# Fitting an antibody to a GIY-YIG domain protein

The antibody in this series covers a mostly helical surface of a bacterial GIY-YIG domain-containing protein, where tryptophans lie among acidic and basic side chains. Loop residues and part of a strand complete the site.

Target sequence: MKQPCVYLLASGFHGTLYLGVTTDLIRRIDQHKRNLVAGFTRRYHVHTLVWYEQHPTLDSAIPREKALKQWKRAWKIELIEQNNPRWLDLYPGLL

Starting antibody Fv (VH and VL): VH: QVQLVQSGAEVKKPGSSVKVSCKASGGTSSIKLFHWVRQAPGQGLEWIGRIDANDGDTNYNQKFKGRATITADKSTSTAYMELSSLRSEDTAVYYCARPSLSLQDQLAYWGQGTLVTVSS VL: QIQLTQSPSSLSASVGDRVTITCSASSSVGLFYWYQQKPGKAPKAWIYYGSGLESGVPSRFSGSGSGTDYTLTISSLQPEDFATYYCQQYDDNIFTFGGGTKVEIK

In silico complex, binder last:
Amino acid sequence: MKQPCVYLLASGFHGTLYLGVTTDLIRRIDQHKRNLVAGFTRRYHVHTLVWYEQHPTLDSAIPREKALKQWKRAWKIELIEQNNPRWLDLYPGLL
Amino acid sequence: QVQLVQSGAEVKKPGSSVKVSCKASGGTSSIKLFHWVRQAPGQGLEWIGRIDANDGDTNYNQKFKGRATITADKSTSTAYMELSSLRSEDTAVYYCARPSLSLQDQLAYWGQGTLVTVSS
Amino acid sequence: QIQLTQSPSSLSASVGDRVTITCSASSSVGLFYWYQQKPGKAPKAWIYYGSGLESGVPSRFSGSGSGTDYTLTISSLQPEDFATYYCQQYDDNIFTFGGGTKVEIK
């Protein structure tokens, strides 16, 4: 997927969340799953893609990601569960 | 679909206070954010503040700090906005509004408005 | 606190005209929105992220811009587009509205 995306990774059902932004979702999630991205997700095994949102440009994706970082956890959980109530890994469906 | 129903029009004297209510119905979201926006006759929209009814967390436009008090009752899905020390320039339609689940920085649902008239 | 200045404050145009409304922010903004309000009614969310159309918004509407300068354009004005249009930004938990642009049909 070669469009800007904002995304949420989880360590499992109702687990630790990681929020990110990328211009190539498939490549970026593969890097996370292979532990090729240093920092938080590698340290805490946060690799399941539970939510994403496509944007036409980074001009909206970047401030959207910044805004979502300020959201309460309960709001992020409800956002995930609107279309992914079981927190299934969405990555296979991208391939 | 969320519906917002507000209390009726009020006429107040300068120096008094007014409390407007907003009851939410419909929708399935556990997010209980209520915003208040006013519009003086022939004028633009002015954000007053917001409350998260789940935990009582509030945020106010600095202009209204000290005069506006926003409260909520989660059990009845009702928010309240009280404006004290009323002046003639507080004459306005007062709206409650709520965001959608996916877009918290835009007001997707609006009440019908409550006209508050402040006159001597 | 960011100030939003809309221009013009009002305009008159004929059916079929191209109409452009501008909104300038006092400093760079992240997320930007437009509302339509008809007389006696509450505002309706109209454009999100500066350019995305809300459900039910006709394709003759478009939004553009980034940073400090945003525009709303109606490519071919229709009688039902008579309304006042407001810009809005969100930053640091503060909502700010522009002063509005009233669009009147000649």

All structures and binding effects here are computed estimates that await experimental testing. Antibody residues carry the prefix H: or L: for the heavy or light chain, and target residues have none. Numbering runs sequentially along each chain.

At the start, the heavy chain covers W71, K72, W75, E78 and Q82, while the light chain lies over the stretch from E53 to R64. Each variant is made from, and compared with, the best design so far, called the current lead.

## H:R50->M

In the prediction, the H:R50->M mutant looks like a wash. The CDR-H2 arginine only grazes W75, and methionine finds no lasting contact. Neither side chain appears to contribute much, and the starting design remains the lead.

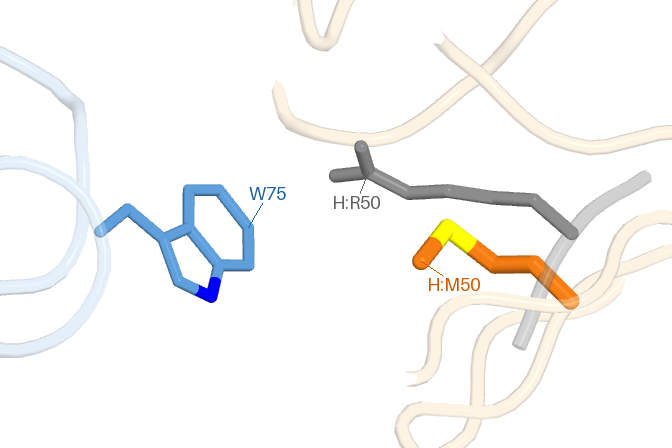
H:R50->M beside target W75, with the old side chain in gray, the new one in orange and the target in blue. In every panel, a dashed line is a polar contact in that particular model; the discussion ignores those that don't recur across predictions.

## L:L31->K

The binder with L:L31->K is predicted to underperform the current lead by a wide margin. The CDR-L1 leucine rests against P63 and R64, whereas the lysine variant cannot be placed reliably. A positive charge near R64 may be unfavorable, but without a dependable structure this is conjecture. Leucine stays.

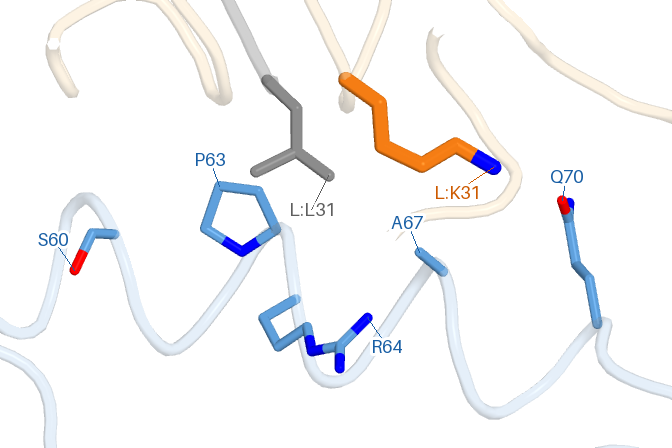
L:L31->K with target S60, P63, R64, A67 and Q70.

## H:Q104->L

The binder bearing H:Q104->L is expected to engage the target more tightly than the current lead does. Glutamine at this CDR-H3 position lies against W71, and leucine reaches both W71 and W75. Replacing a polar amide with a branched hydrocarbon probably gives the indole rings a better nonpolar partner. This variant becomes the lead.

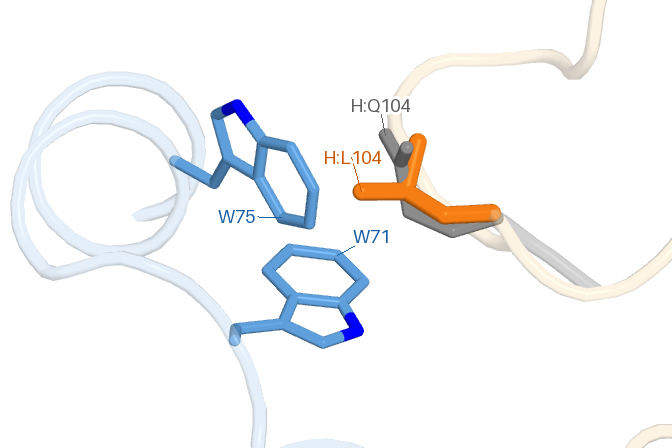
H:Q104->L with target W71 and W75.

## H:D52->M

The H:D52->M variant loses a great deal of predicted affinity. In the lead, this CDR-H2 aspartate forms a salt bridge with K72, as do H:D55 and H:D57. The variant has no trustworthy modelled placement, so its contacts are unknown, although an uncharged methionine cannot supply that bridge. The mutation is dropped.

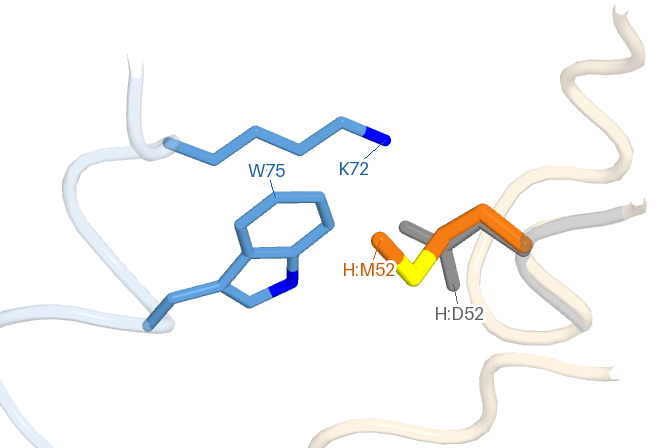
H:D52->M, overlaid on the earlier design's pose, with target K72 and W75.

## L:L31->M

Computed binding by the L:L31->M variant resembles that of the current lead. Leucine touches P63 in this lead, and methionine touches P63 and R64. The two side chains are nonpolar and similar in volume, which may explain why either serves. The lead is unchanged.

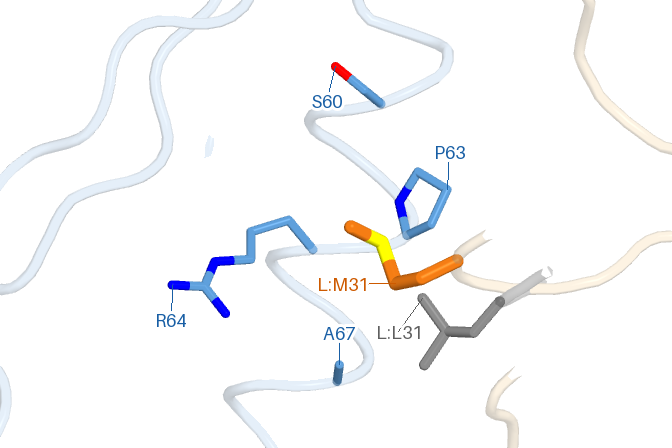
L:L31->M with target S60, P63, R64 and A67.

## H:S29->N

With H:S29->N, modelled binding comes out about equal to that of the current lead. The CDR-H1 serine donates a hydrogen bond to E78, while asparagine makes no persistent contact. Its neighbor H:S30 also trades a backbone hydrogen bond to E78 for packing against it. These bonds seem to be worth little overall, as is common where water can replace a polar partner. Serine is retained.

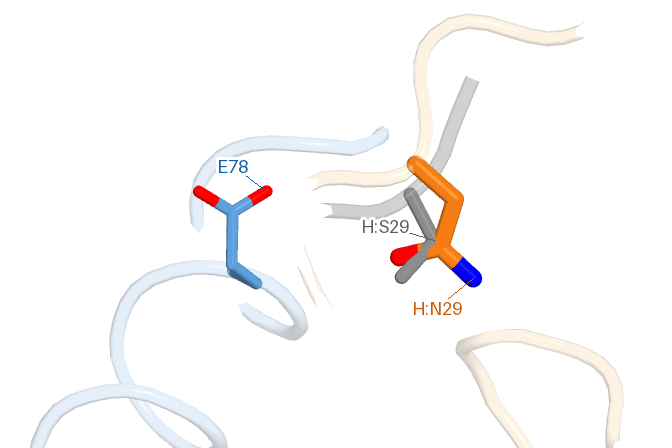
H:S29->N with target E78.

## H:I31->Y

The H:I31->Y mutant looks neither better nor worse in the calculation. The CDR-H1 isoleucine contacts W75 and E78, and its backbone hydrogen-bonds to E78. Tyrosine keeps only the packing against E78, while H:D52 gains a hydrogen bond to W75. The losses and the gain may roughly cancel, and the lead keeps isoleucine.

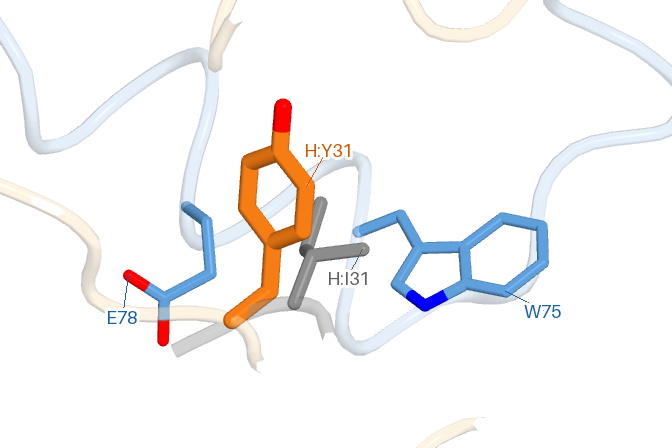
H:I31->Y with target W75 and E78.

## H:L104->I

The binder with H:L104->I matches the current lead in predicted binding. Isoleucine sits against W71 and W75 just as leucine does. Moving the branch point apparently matters little when size and nonpolar character are preserved. Leucine remains in place.

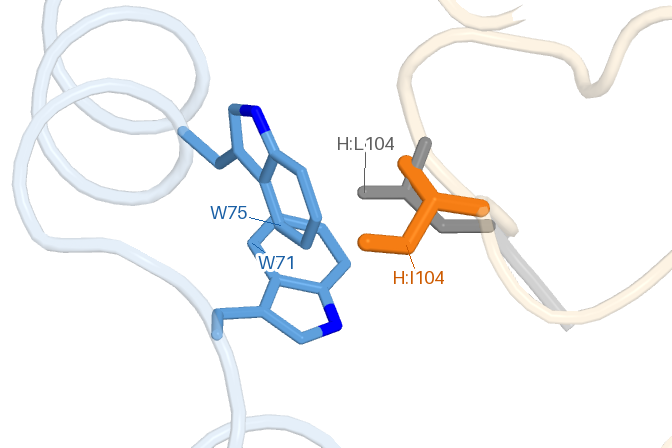
H:L104->I with target W71 and W75.

## H:L101->P

The binder bearing H:L101->P is predicted to engage the target far more tightly than the current lead does. Proline preserves this CDR-H3 position's packing against E78 and Q82 and adds a backbone hydrogen bond to Q82. Elsewhere, L:L31 gains contact with S60.

Proline has no backbone NH, so the new bond must use its carbonyl. Its ring also restricts backbone rotation and may hold the loop in a shape suited to the target helix. The mutation joins H:Q104->L in the lead.

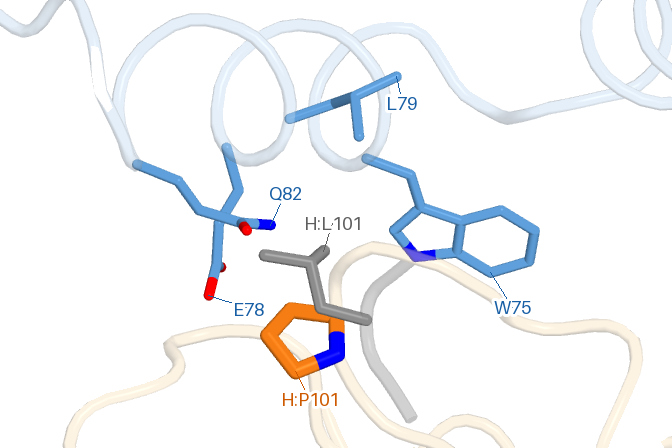
H:L101->P with target W75, E78, L79 and Q82.

## H:L104->P

The H:L104->P variant suffers a large loss of computed affinity. Leucine spans W71 and W75, but proline reaches only W71. Packing also disappears between H:P101 and Q82 and between L:L31 and S60. Proline here probably both shortens the side chain's reach and distorts the loop, so the value of a backbone restraint seems to depend on where it falls. The variant is set aside.

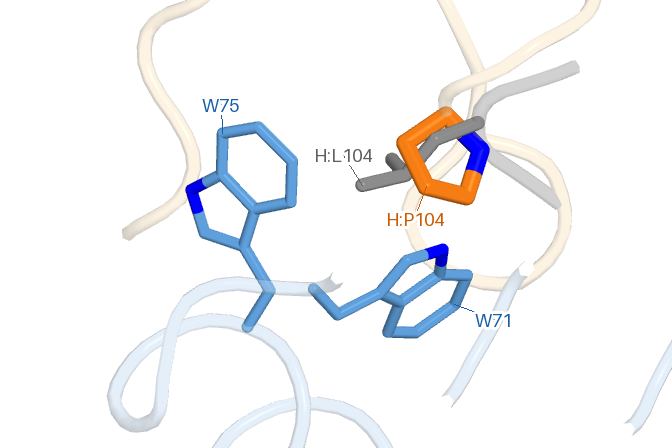
H:L104->P with target W71 and W75.

## H:D52->S

Predicted binding by the H:D52->S variant trails far behind that of the current lead. Serine gives up the salt bridge to K72 and merely brushes W75. H:D57 loses its own bridge to K72, and H:P101 no longer rests on Q82. Together with the methionine result, this suggests that the H:D52 carboxylate anchors the acidic cluster around K72. Aspartate stays.

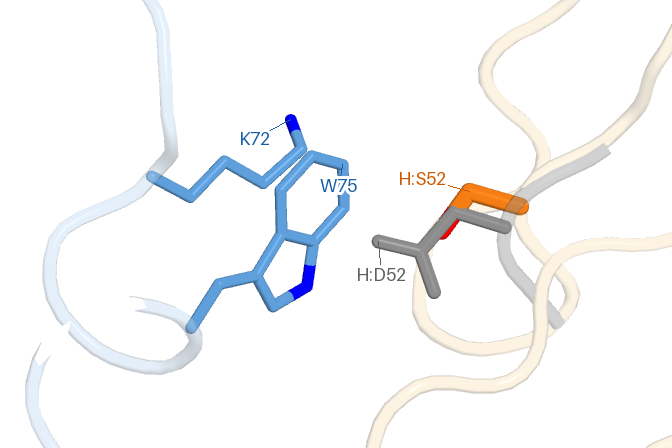
H:D52->S with target K72 and W75.

## H:L104->Y

With H:L104->Y, computed binding comes out much weaker than for the current lead. Tyrosine still contacts W71 and W75, and H:D52 gains a hydrogen bond to W75, but H:R50 now lies close to the like charge of K72. The bulkier ring may shift the interface into a less favorable arrangement, though the contacts only partly explain so large a loss. The lead keeps leucine.

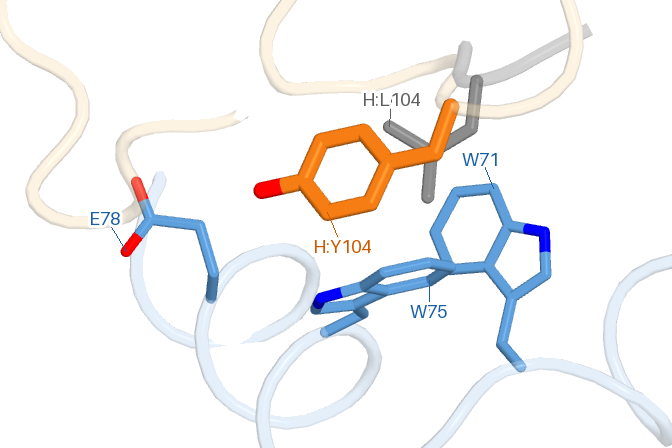
H:L104->Y with target W71, W75 and E78.

## H:P101->V

The H:P101->V mutant looks like a step backward in the model. Valine maintains the packing against E78 and Q82 but lacks the backbone hydrogen bond to Q82, as leucine did. The comparison suggests that proline's advantage lies in backbone geometry more than in nonpolar contact. Proline is retained.

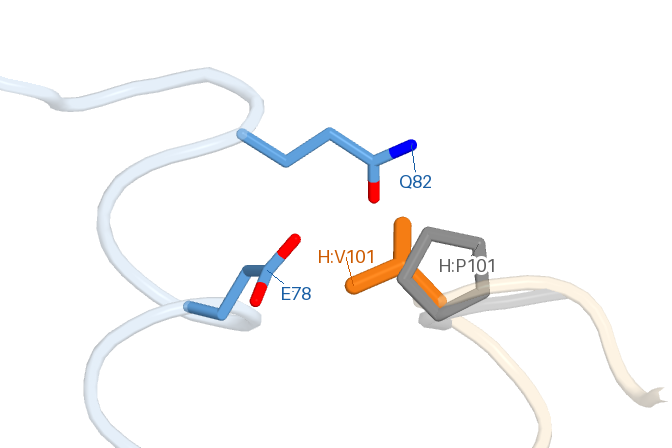
H:P101->V with target E78 and Q82.

## H:D105->M

The binder with H:D105->M is expected to fall well short of the current lead. The CDR-H3 aspartate makes only glancing contact with A67 and W71. Methionine settles against W71, but H:P101 loses its packing with Q82 and L:L31 with S60. The added nonpolar contact apparently cannot repay those losses or the removal of a negative charge near R64. The mutation is not kept.

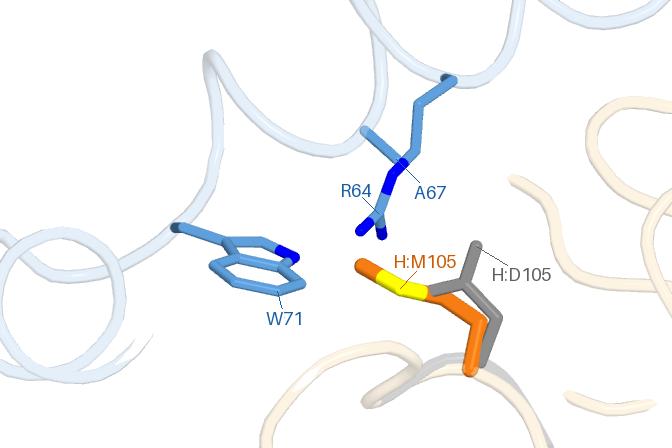
H:D105->M with target R64, A67 and W71.

## L:L31->W

The binder bearing L:L31->W is modelled to hold the target far less tightly than the current lead does. Leucine fits against S60, P63 and R64. Tryptophan instead covers D59, S60 and P63 and hydrogen-bonds to the S60 backbone. Meanwhile, L:Y49 loses its hydrogen bond to E53, L:S66 leaves D59, and H:P101 loses its packing with Q82. The large ring probably makes its own contacts by displacing others. Leucine stays.

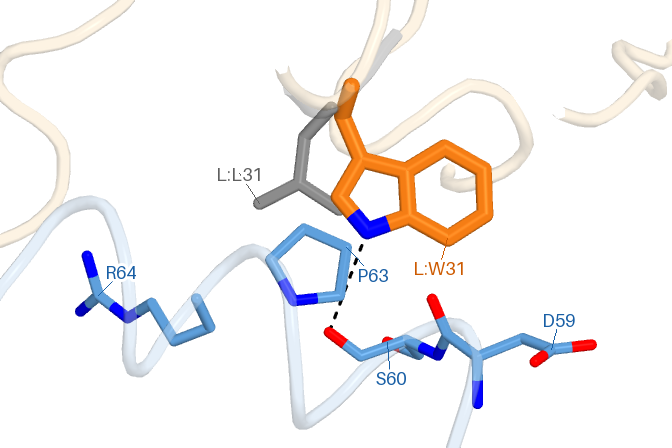
L:L31->W with target D59, S60, P63 and R64.

## H:D105->E

The H:D105->E variant gains predicted affinity. Where aspartate scarcely reaches A67 and W71, glutamate lies against both, hydrogen-bonds to W71 and forms a salt bridge with R64. In CDR-L3, L:Y90 also gains a hydrogen bond to Q70.

An extra methylene seems to bring the carboxylate within range of its partners. Methionine offers similar length without the charge and fares poorly, so both properties probably matter. This variant becomes the lead.

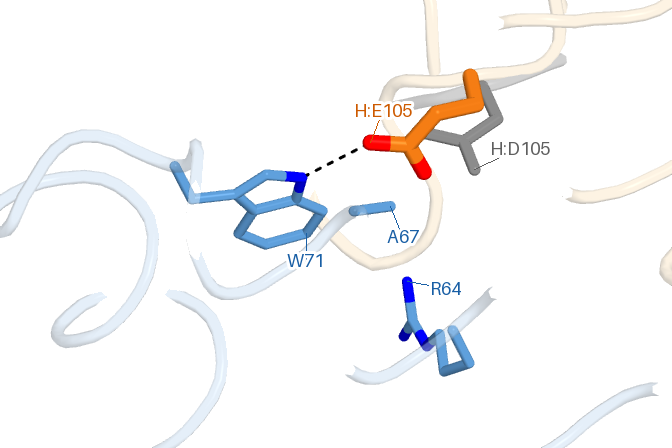
H:D105->E with target R64, A67 and W71.

## L:Y49->T

Modelled binding by the L:Y49->T variant is close to that of the current lead. The CDR-L2 tyrosine hydrogen-bonds to E53 and R64 and lies against both of them and H55, whereas threonine only skims S60. The contacts of L:S66 with D59 and L:Y90 with Q70 also vanish. The contacts do not explain why these losses cost so little. The lead keeps tyrosine.

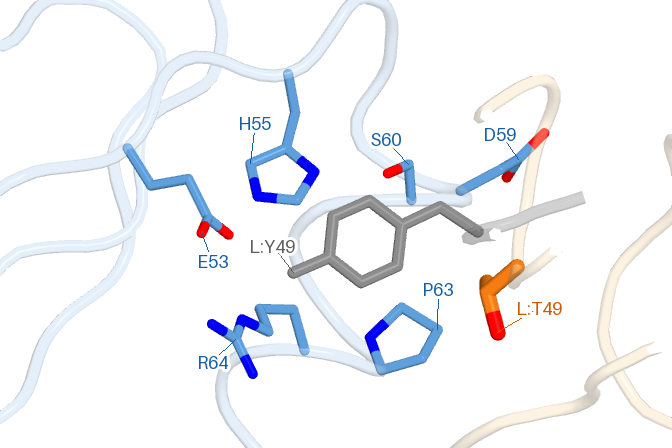
L:Y49->T with target E53, H55, D59, S60, P63 and R64.

## H:L101->P + H:Q104->L + H:D105->E

The best design of the series carries H:L101->P + H:Q104->L + H:D105->E, all in CDR-H3. It is predicted to bind far better than the starting antibody, and its interface is modelled with confidence.

Final sequence: VH: QVQLVQSGAEVKKPGSSVKVSCKASGGTSSIKLFHWVRQAPGQGLEWIGRIDANDGDTNYNQKFKGRATITADKSTSTAYMELSSLRSEDTAVYYCARPSPSLLEQLAYWGQGTLVTVSS VL: QIQLTQSPSSLSASVGDRVTITCSASSSVGLFYWYQQKPGKAPKAWIYYGSGLESGVPSRFSGSGSGTDYTLTISSLQPEDFATYYCQQYDDNIFTFGGGTKVEIK

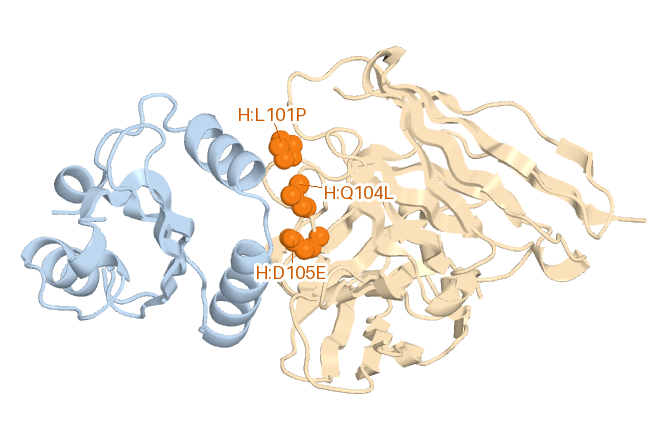
The whole final complex, with the target in pale blue, the binder in pale orange and the side chains that differ from the start as orange spheres.

## What the target wants from a binder

The predictions favor a medium-sized aliphatic side chain against W71 and W75. Leucine or isoleucine serves at H:104, while glutamine is weaker and proline and tyrosine are much weaker. At H:105 they favor glutamate, an acid long enough to reach R64 and W71. At H:101 they favor proline over leucine or valine, probably for its effect on loop shape, since it contacts E78 in the final model but no longer shows the bond to Q82.

K72 calls for acidic partners, supplied by H:D52, H:D55 and H:D57. Of these only H:D52 is varied, and both neutral replacements sharply reduce predicted binding. The patch around P63 suits a moderate nonpolar residue at L:31, either leucine or methionine. The substitutions tried at H:S29, H:I31, H:R50 and L:Y49 make little difference, so a residue with visible contacts is not necessarily essential.

The changes to avoid, by these predictions, are removing the negative charge at H:52 or H:105, putting lysine at L:31 or proline at H:104, and crowding L:31 or H:104 with a large aromatic ring.